# Redesigning a nanobody against a plasmid stabilization protein

The target was a plasmid stabilization protein from Actinomycetes, or possibly one domain of it: MTYKVEIARRAAKVVTSLDKPVRRRVLAAIEALADDPRPPGCKKLAGADNAWRVRAAKDYRIVYEIHDQVLLVTVIDVGHRREIYR

The starting nanobody, numbered sequentially along its chain, was: QVQLVESGGGLVQAGGSLRLSCAASGSIFFVLRMGWYRQAPGKERELVAAINILGITNYADSVKGRFTISRDNAKNTVYLQMNSLKPEDTAVYYCNFRPLLISSSTATEYDYWGKGTPVTVSS

Backbone model:
Amino acid sequence: MTYKVEIARRAAKVVTSLDKPVRRRVLAAIEALADDPRPPGCKKLAGADNAWRVRAAKDYRIVYEIHDQVLLVTVIDVGHRREIYR
Amino acid sequence: QVQLVESGGGLVQAGGSLRLSCAASGSIFFVLRMGWYRQAPGKERELVAAINILGITNYADSVKGRFTISRDNAKNTVYLQMNSLKPEDTAVYYCNFRPLLISSSTATEYDYWGKGTPVTVSS
């Protein structure tokens, strides 16, 4: 079963600003969420209603929502592990 | 609005080769996955080959070793090199792009599909 994947505008701006090798790895990690939105190493973030996190490109994190009813993943934040907010 | 345009189909004798191309018209943020599907009359549409943004590929068993998928990210174009064609490869071939869409004011569709390009392999 495959989820649709979309990205919030703030996160899209971050992805656009990444160096090409990092961007490709982040995009590949985002694509993989379509096939498995809860991969090994994902964490549900405390204090948020529907926020999950996975690692990408060694030092980057992808924060996303899972909407099982409509088979949708929404990437809400992308950032370096020391700079990502939540 | 984004449209996918396939080219390269046609009639070829068994054992021959064809190269399919599919390019997007219009602007796409990023394309996460590109692929080719085919549908023969009276059959369900089936995946032929797919390739992600890192270049990792997936092929149907029936085409492994004969078909090669590739993509050009700068041109938003996907290719399918089809060698050693067989009559059972006869079908309409469709390209498929899975974009990464920006959520709040983006397109109403998640995947883009081409209209298809027919391939006929004669014996």

None of these binders was made or tested, and every structure and outcome here is a computed prediction.

## Round 1

The first swaps were R to E at position 33 and Y to I at position 110. The result ranked lower than the starting design, which remained the incumbent. In CDR1, R33 had grazed the target's E31, and glutamate put a like charge there. In CDR3, I110 lay against the target's K4 as tyrosine had, leaving charge repulsion as the likelier cause.

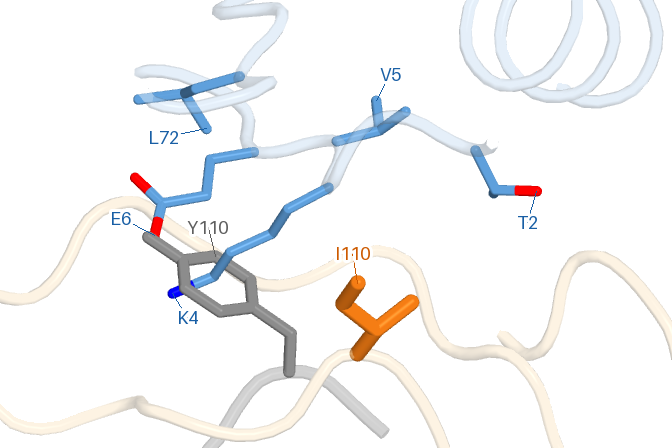
Y to I at position 110, with the old side chain gray, the new one orange, and target residues including K4 and E6 blue. The close-ups each come from a single predicted structure, whose polar contacts are dashed; the text follows the consensus of the predictions, so the two can differ.

## Round 2

L to Y at position 32, together with I to V at position 102, ranked far lower and was dropped. L32 had rested on the target's helical L27 and E31, and I102 on its R9 and A12. The variant could not be docked reliably, so whether tyrosine crowded its site or valine fell short remained unknown.

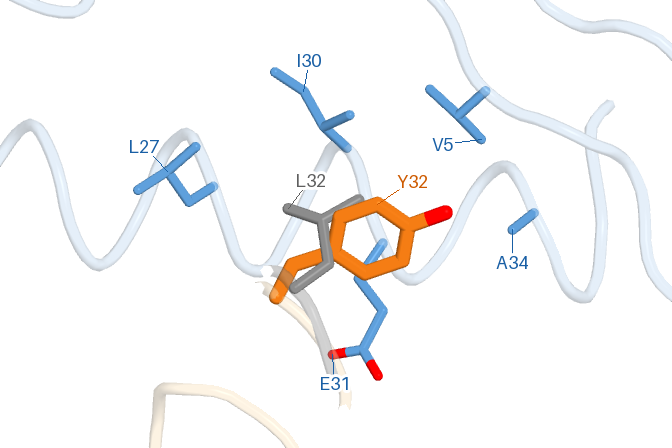
L to Y at position 32, with target residues including L27, I30 and E31.

## Round 3

With N to G at position 52 and Y to F at position 110, the design ranked higher and became the incumbent. Position 52, in CDR2, still only brushed the target's E31, but the backbone of neighboring I53 gained a hydrogen bond to that glutamate, perhaps helped by glycine's flexibility. F110 lost steady contact with the target, and the binder's L32 left target L27. Neither swap could be credited alone.

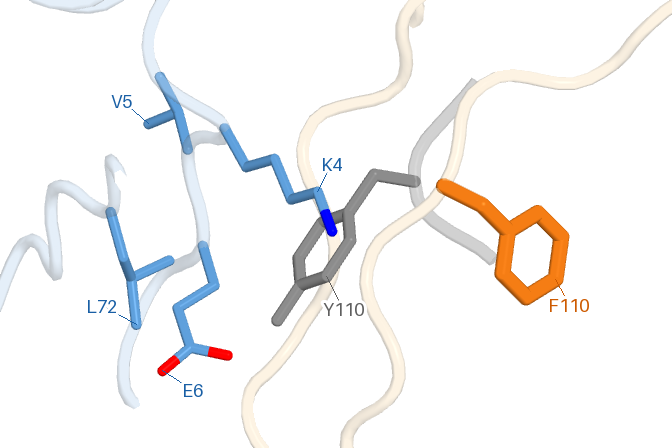
Y to F at position 110, with target residues including K4 and E6.

## Round 4

L to R at position 101 ranked level with the incumbent, and leucine stayed. Both residues hydrogen-bonded to the target's strand residue I7, backbone to backbone. Such pairing does not directly involve the side chain, which may explain why a new charge was tolerated.

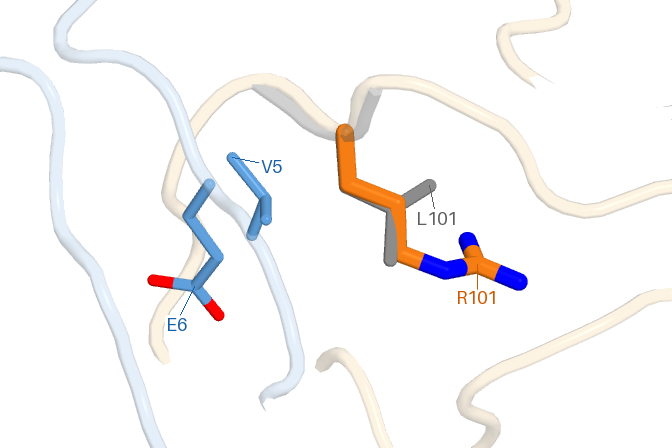
L to R at position 101, with target residues V5 and E6.

## Round 5

This round combined F to N at position 30 with L to I at position 54. It ranked lower, and neither was kept. F30 had leaned on the target's R23 and L27, whereas N30 reached only L27. I54 preserved leucine's contacts with target R24 and A28. A polar amide beside a hydrophobic leucine was the more obvious mismatch, and a new salt bridge from binder R98 to target D35 did not rescue the design.

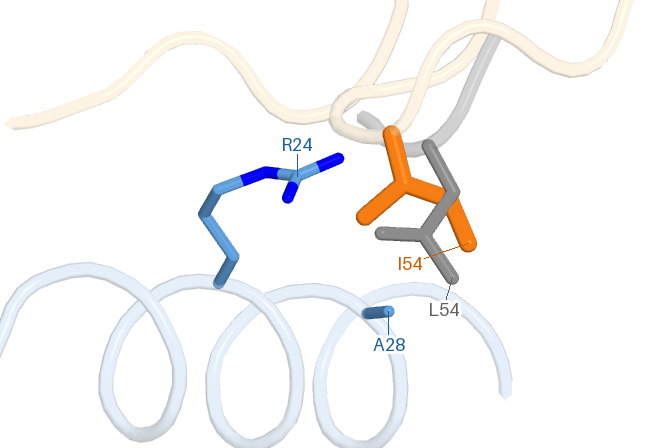
L to I at position 54, with target residues R24 and A28.

## Round 6

A lone swap, I to V at position 53, ranked higher and was carried forward. Valine retained isoleucine's packing against the target's L27 and A28, along with the backbone hydrogen bond to E31, and also touched R24. The shorter side chain may have let CDR2 sit more snugly on the helix.

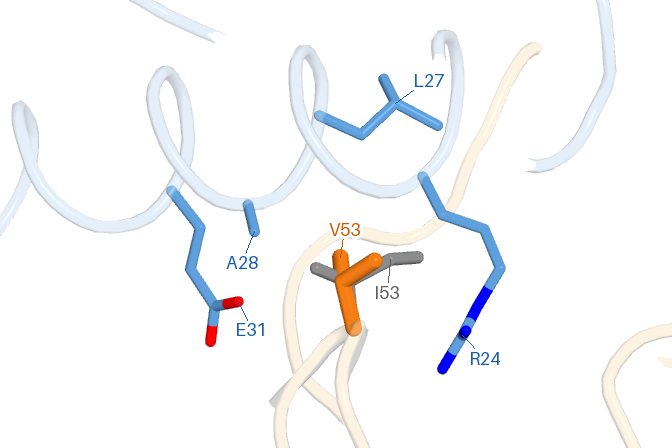
I to V at position 53, with target residues R24, L27, A28 and E31.

## Round 7

The incumbent held against L to Y at position 101 plus S to L at position 105, which ranked lower. Y101 kept the backbone pairing with the target's I7, and position 105 made no lasting contact as either residue. The contacts did not explain the decline.

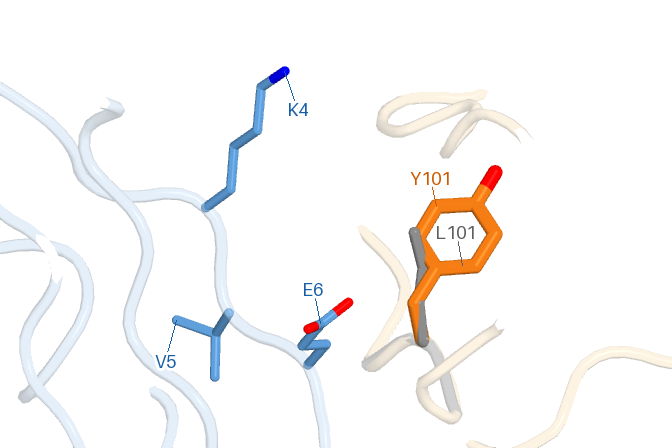
L to Y at position 101, with target residues K4, V5 and E6.

## Round 8

L to G at position 32 ranked far lower and was discarded. In the incumbent, L32 nestled against the target's I30 and E31; with glycine, no dependable binding arrangement was predicted. Round 2 had also failed with tyrosine here, albeit alongside another swap, suggesting a site that needed filling with a side chain of about leucine's size.

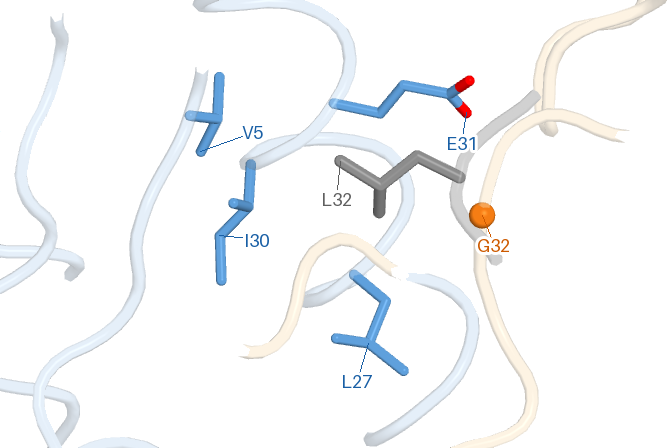
L to G at position 32, with target residues including I30 and E31.

## Round 9

Swapping L to I at position 100 left the ranking essentially unchanged, so leucine remained. Isoleucine still met the target's hydrophobic V5, I7 and I30, though no longer E6. Nearby, binder F29, L32 and R33 picked up packing while I102 lost target R9. The patch appeared to accept either isomer.

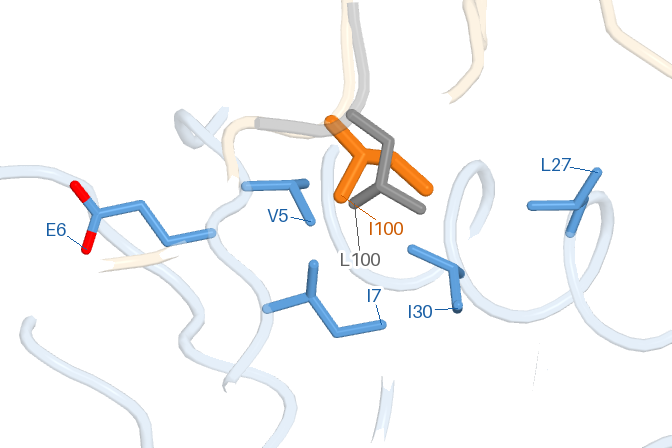
L to I at position 100, with target residues including V5, I7 and I30.

## Round 10

G to N at position 52 and V to I at position 53 restored the original CDR2. The variant ranked lower and was set aside. Binder L32 regained target L27, but position 53 lost its contact with target R24 and its hydrogen bond to E31. Binder R33 also lost the salt bridges it had by then formed with target E31 and D35. The smaller CDR2 residues seemed to support this polar network.

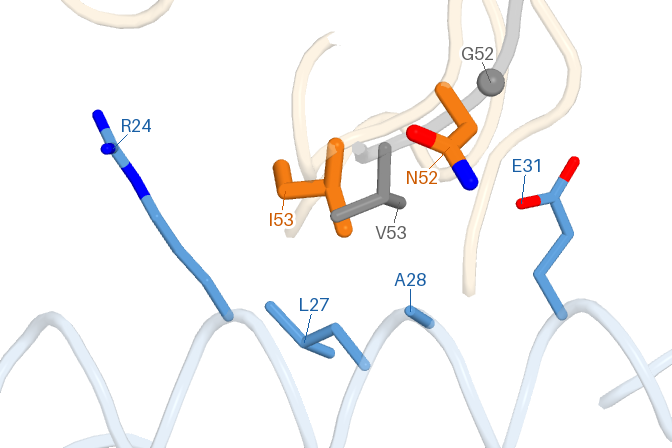
V to I at position 53 and G to N at position 52, with target residues R24, L27, A28 and E31.

## Round 11

F to D at position 30, paired with S to R at position 103, ranked far lower, leaving the incumbent in place. D30 lost the target's R23 and put a charge against L27. R103 spread across target E6, A8 and T74 and kept the backbone pairing with I7, but lacked serine's additional hydrogen bond to that residue. Binder F29 also came away from I7. Either swap could have done the damage.

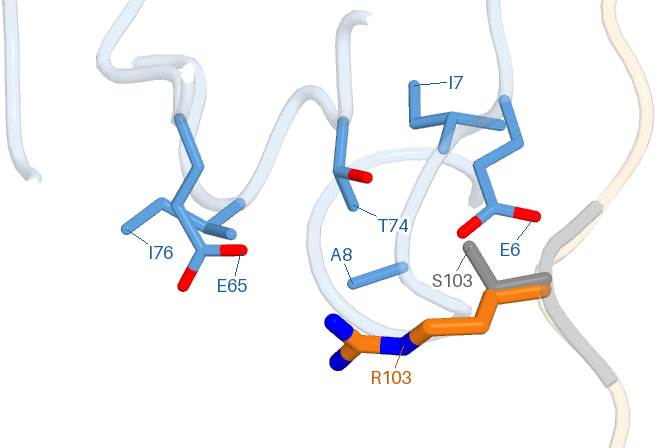
S to R at position 103, with target residues including E6, I7, A8 and T74.

## Round 12

F to V at position 30 and R to H at position 98 together ranked higher and formed the new incumbent. V30 gave up the target's R23 but stayed on L27. R98 had only skimmed target T2, A34 and D35, whereas H98 packed against T2 and hydrogen-bonded to the backbone of Y3. The compact ring seemed to suit the target's N-terminal loop. Binder L32 also gained packing on target V5, and R33 on E31.

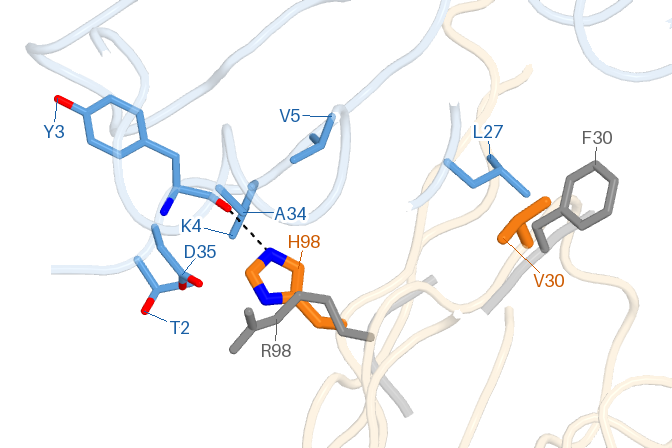
R to H at position 98 and F to V at position 30, with target residues including T2, Y3 and L27.

## Round 13

L to Y at position 101, this time alone, ranked lower and was not adopted. The backbone pairing, now with target V5 as well as I7, survived. Y101 and binder F110 both gained contact with target K4, while R33 lost its packing on E31. Since arginine had been tolerated here, the trouble may have been the rigid ring rather than size alone.

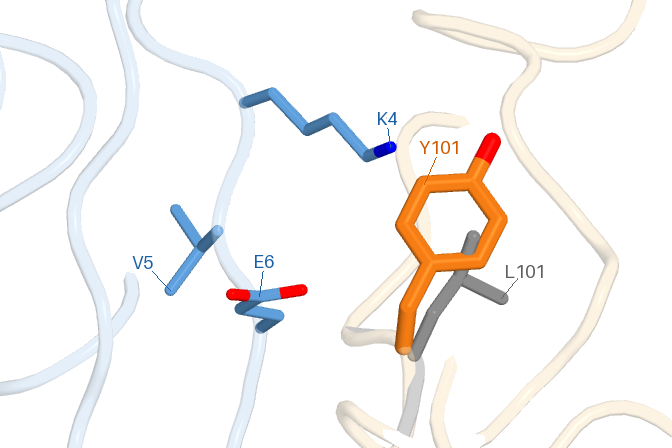
L to Y at position 101, with target residues K4, V5 and E6.

## Round 14

Next came H to R at position 98 with E to K at position 109. This pair ranked far lower and was rejected. Arginine traded histidine's hold on target T2 and Y3 for a salt bridge with D35. Binder L32 slipped off target V5 and I30, and R33 lost packing on E31. Position 109 had no consistent contact before or after, so any effect of its charge reversal was probably indirect.

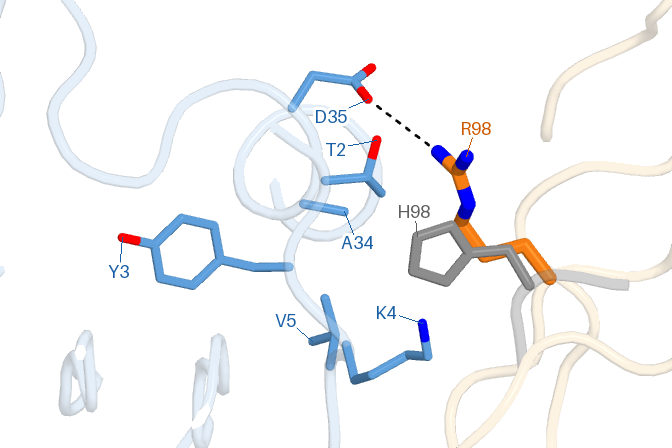
H to R at position 98, with target residues including T2, Y3 and D35.

## Round 15

V to F at position 30 and R to T at position 33 ranked lower, so both were dropped. F30 touched the target's L27 just as valine had. T33 packed on target M1 and hydrogen-bonded to E31, but being uncharged could not replace arginine's salt bridges to E31 and D35. As in round 1, removing this positive charge was the likelier cost.

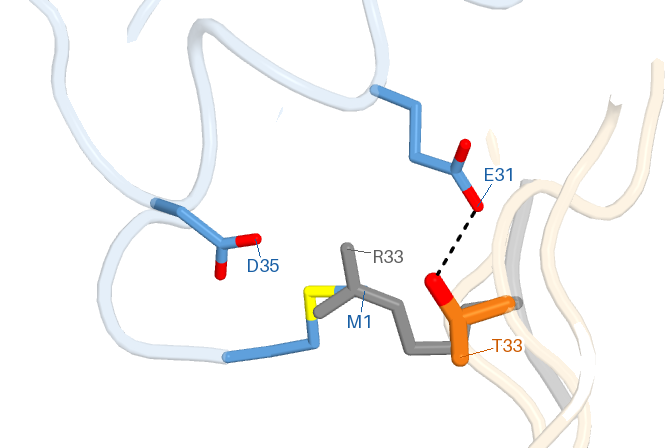
R to T at position 33, with target residues M1, E31 and D35.

## Round 16

V to F at position 30, now with S to I at position 103, ranked about even with the incumbent, which stayed. F30 again lay on the target's L27. I103 kept the backbone pairing with target I7 and exchanged serine's hydrogen bond to E6 for packing on E6, I7, A8 and T74. Binder V53 also gained contact with target R24 and E31. Either both swaps were near neutral or their effects canceled.

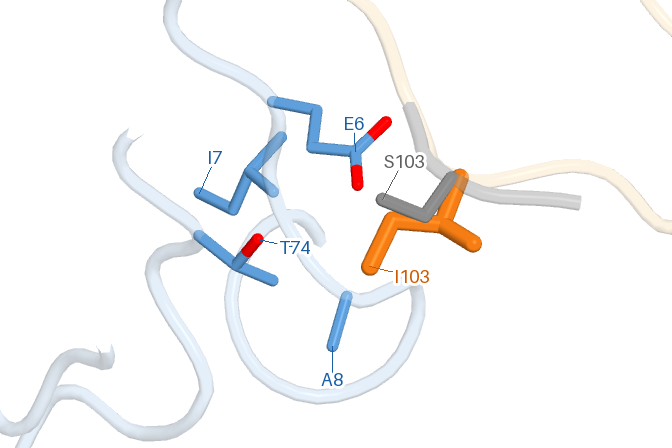
S to I at position 103, with target residues E6, I7, A8 and T74.

## Round 17

On its own, H to R at position 98 ranked lower, and histidine was retained. The salt bridge to target D35 again replaced the contacts with T2 and Y3, and binder L32 and R33 lost the same packing as in round 14. This isolated a predicted benefit of H98 and suggested that K109 had deepened that round's drop.

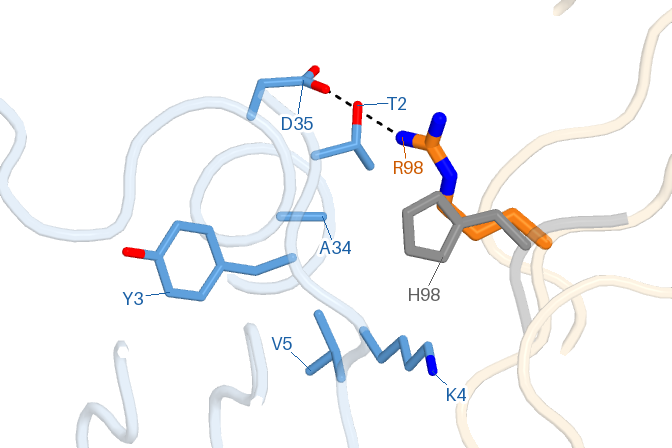
H to R at position 98, with target residues including T2, Y3 and D35.

## The final design

The best design was the incumbent from round 12, carrying V30, G52, V53, H98 and F110. It ranked far higher than the start, with a confidently predicted interface.

Its sequence was: QVQLVESGGGLVQAGGSLRLSCAASGSIFVVLRMGWYRQAPGKERELVAAIGVLGITNYADSVKGRFTISRDNAKNTVYLQMNSLKPEDTAVYYCNFHPLLISSSTATEFDYWGKGTPVTVSS

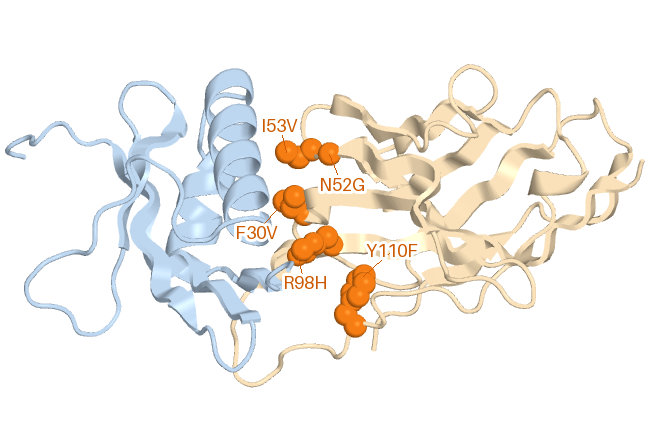
The final complex, with the target pale blue, the binder pale orange and the side chains that differ from the start as orange spheres.

## What the predictions favor

The predictions favored a hydrophobic core: binder L32 on target V5, I30 and E31, and leucine or isoleucine at binder position 100 on V5, I7 and I30. Binder F29 and I102 extended this toward target A12, though neither was varied alone. On the target's L27 and A28, the preference was for nonpolar residues: valine or phenylalanine at position 30, and valine at 53, flanked by G52 and L54.

Around that core, the predictions favored R33 facing target E31 and D35, H98 beside target T2 and Y3, and backbone pairing of binder positions 101 and 103 with the target's strand. Leucine or arginine served at 101, and serine or possibly isoleucine at 103.

The clearest things to avoid were glycine at 32, tyrosine at 101 and arginine at 98, despite its salt bridge. Tyrosine at 32, asparagine or aspartate at 30, glutamate or threonine at 33, arginine at 103 and lysine at 109 were also suspect, though each appeared only alongside another swap.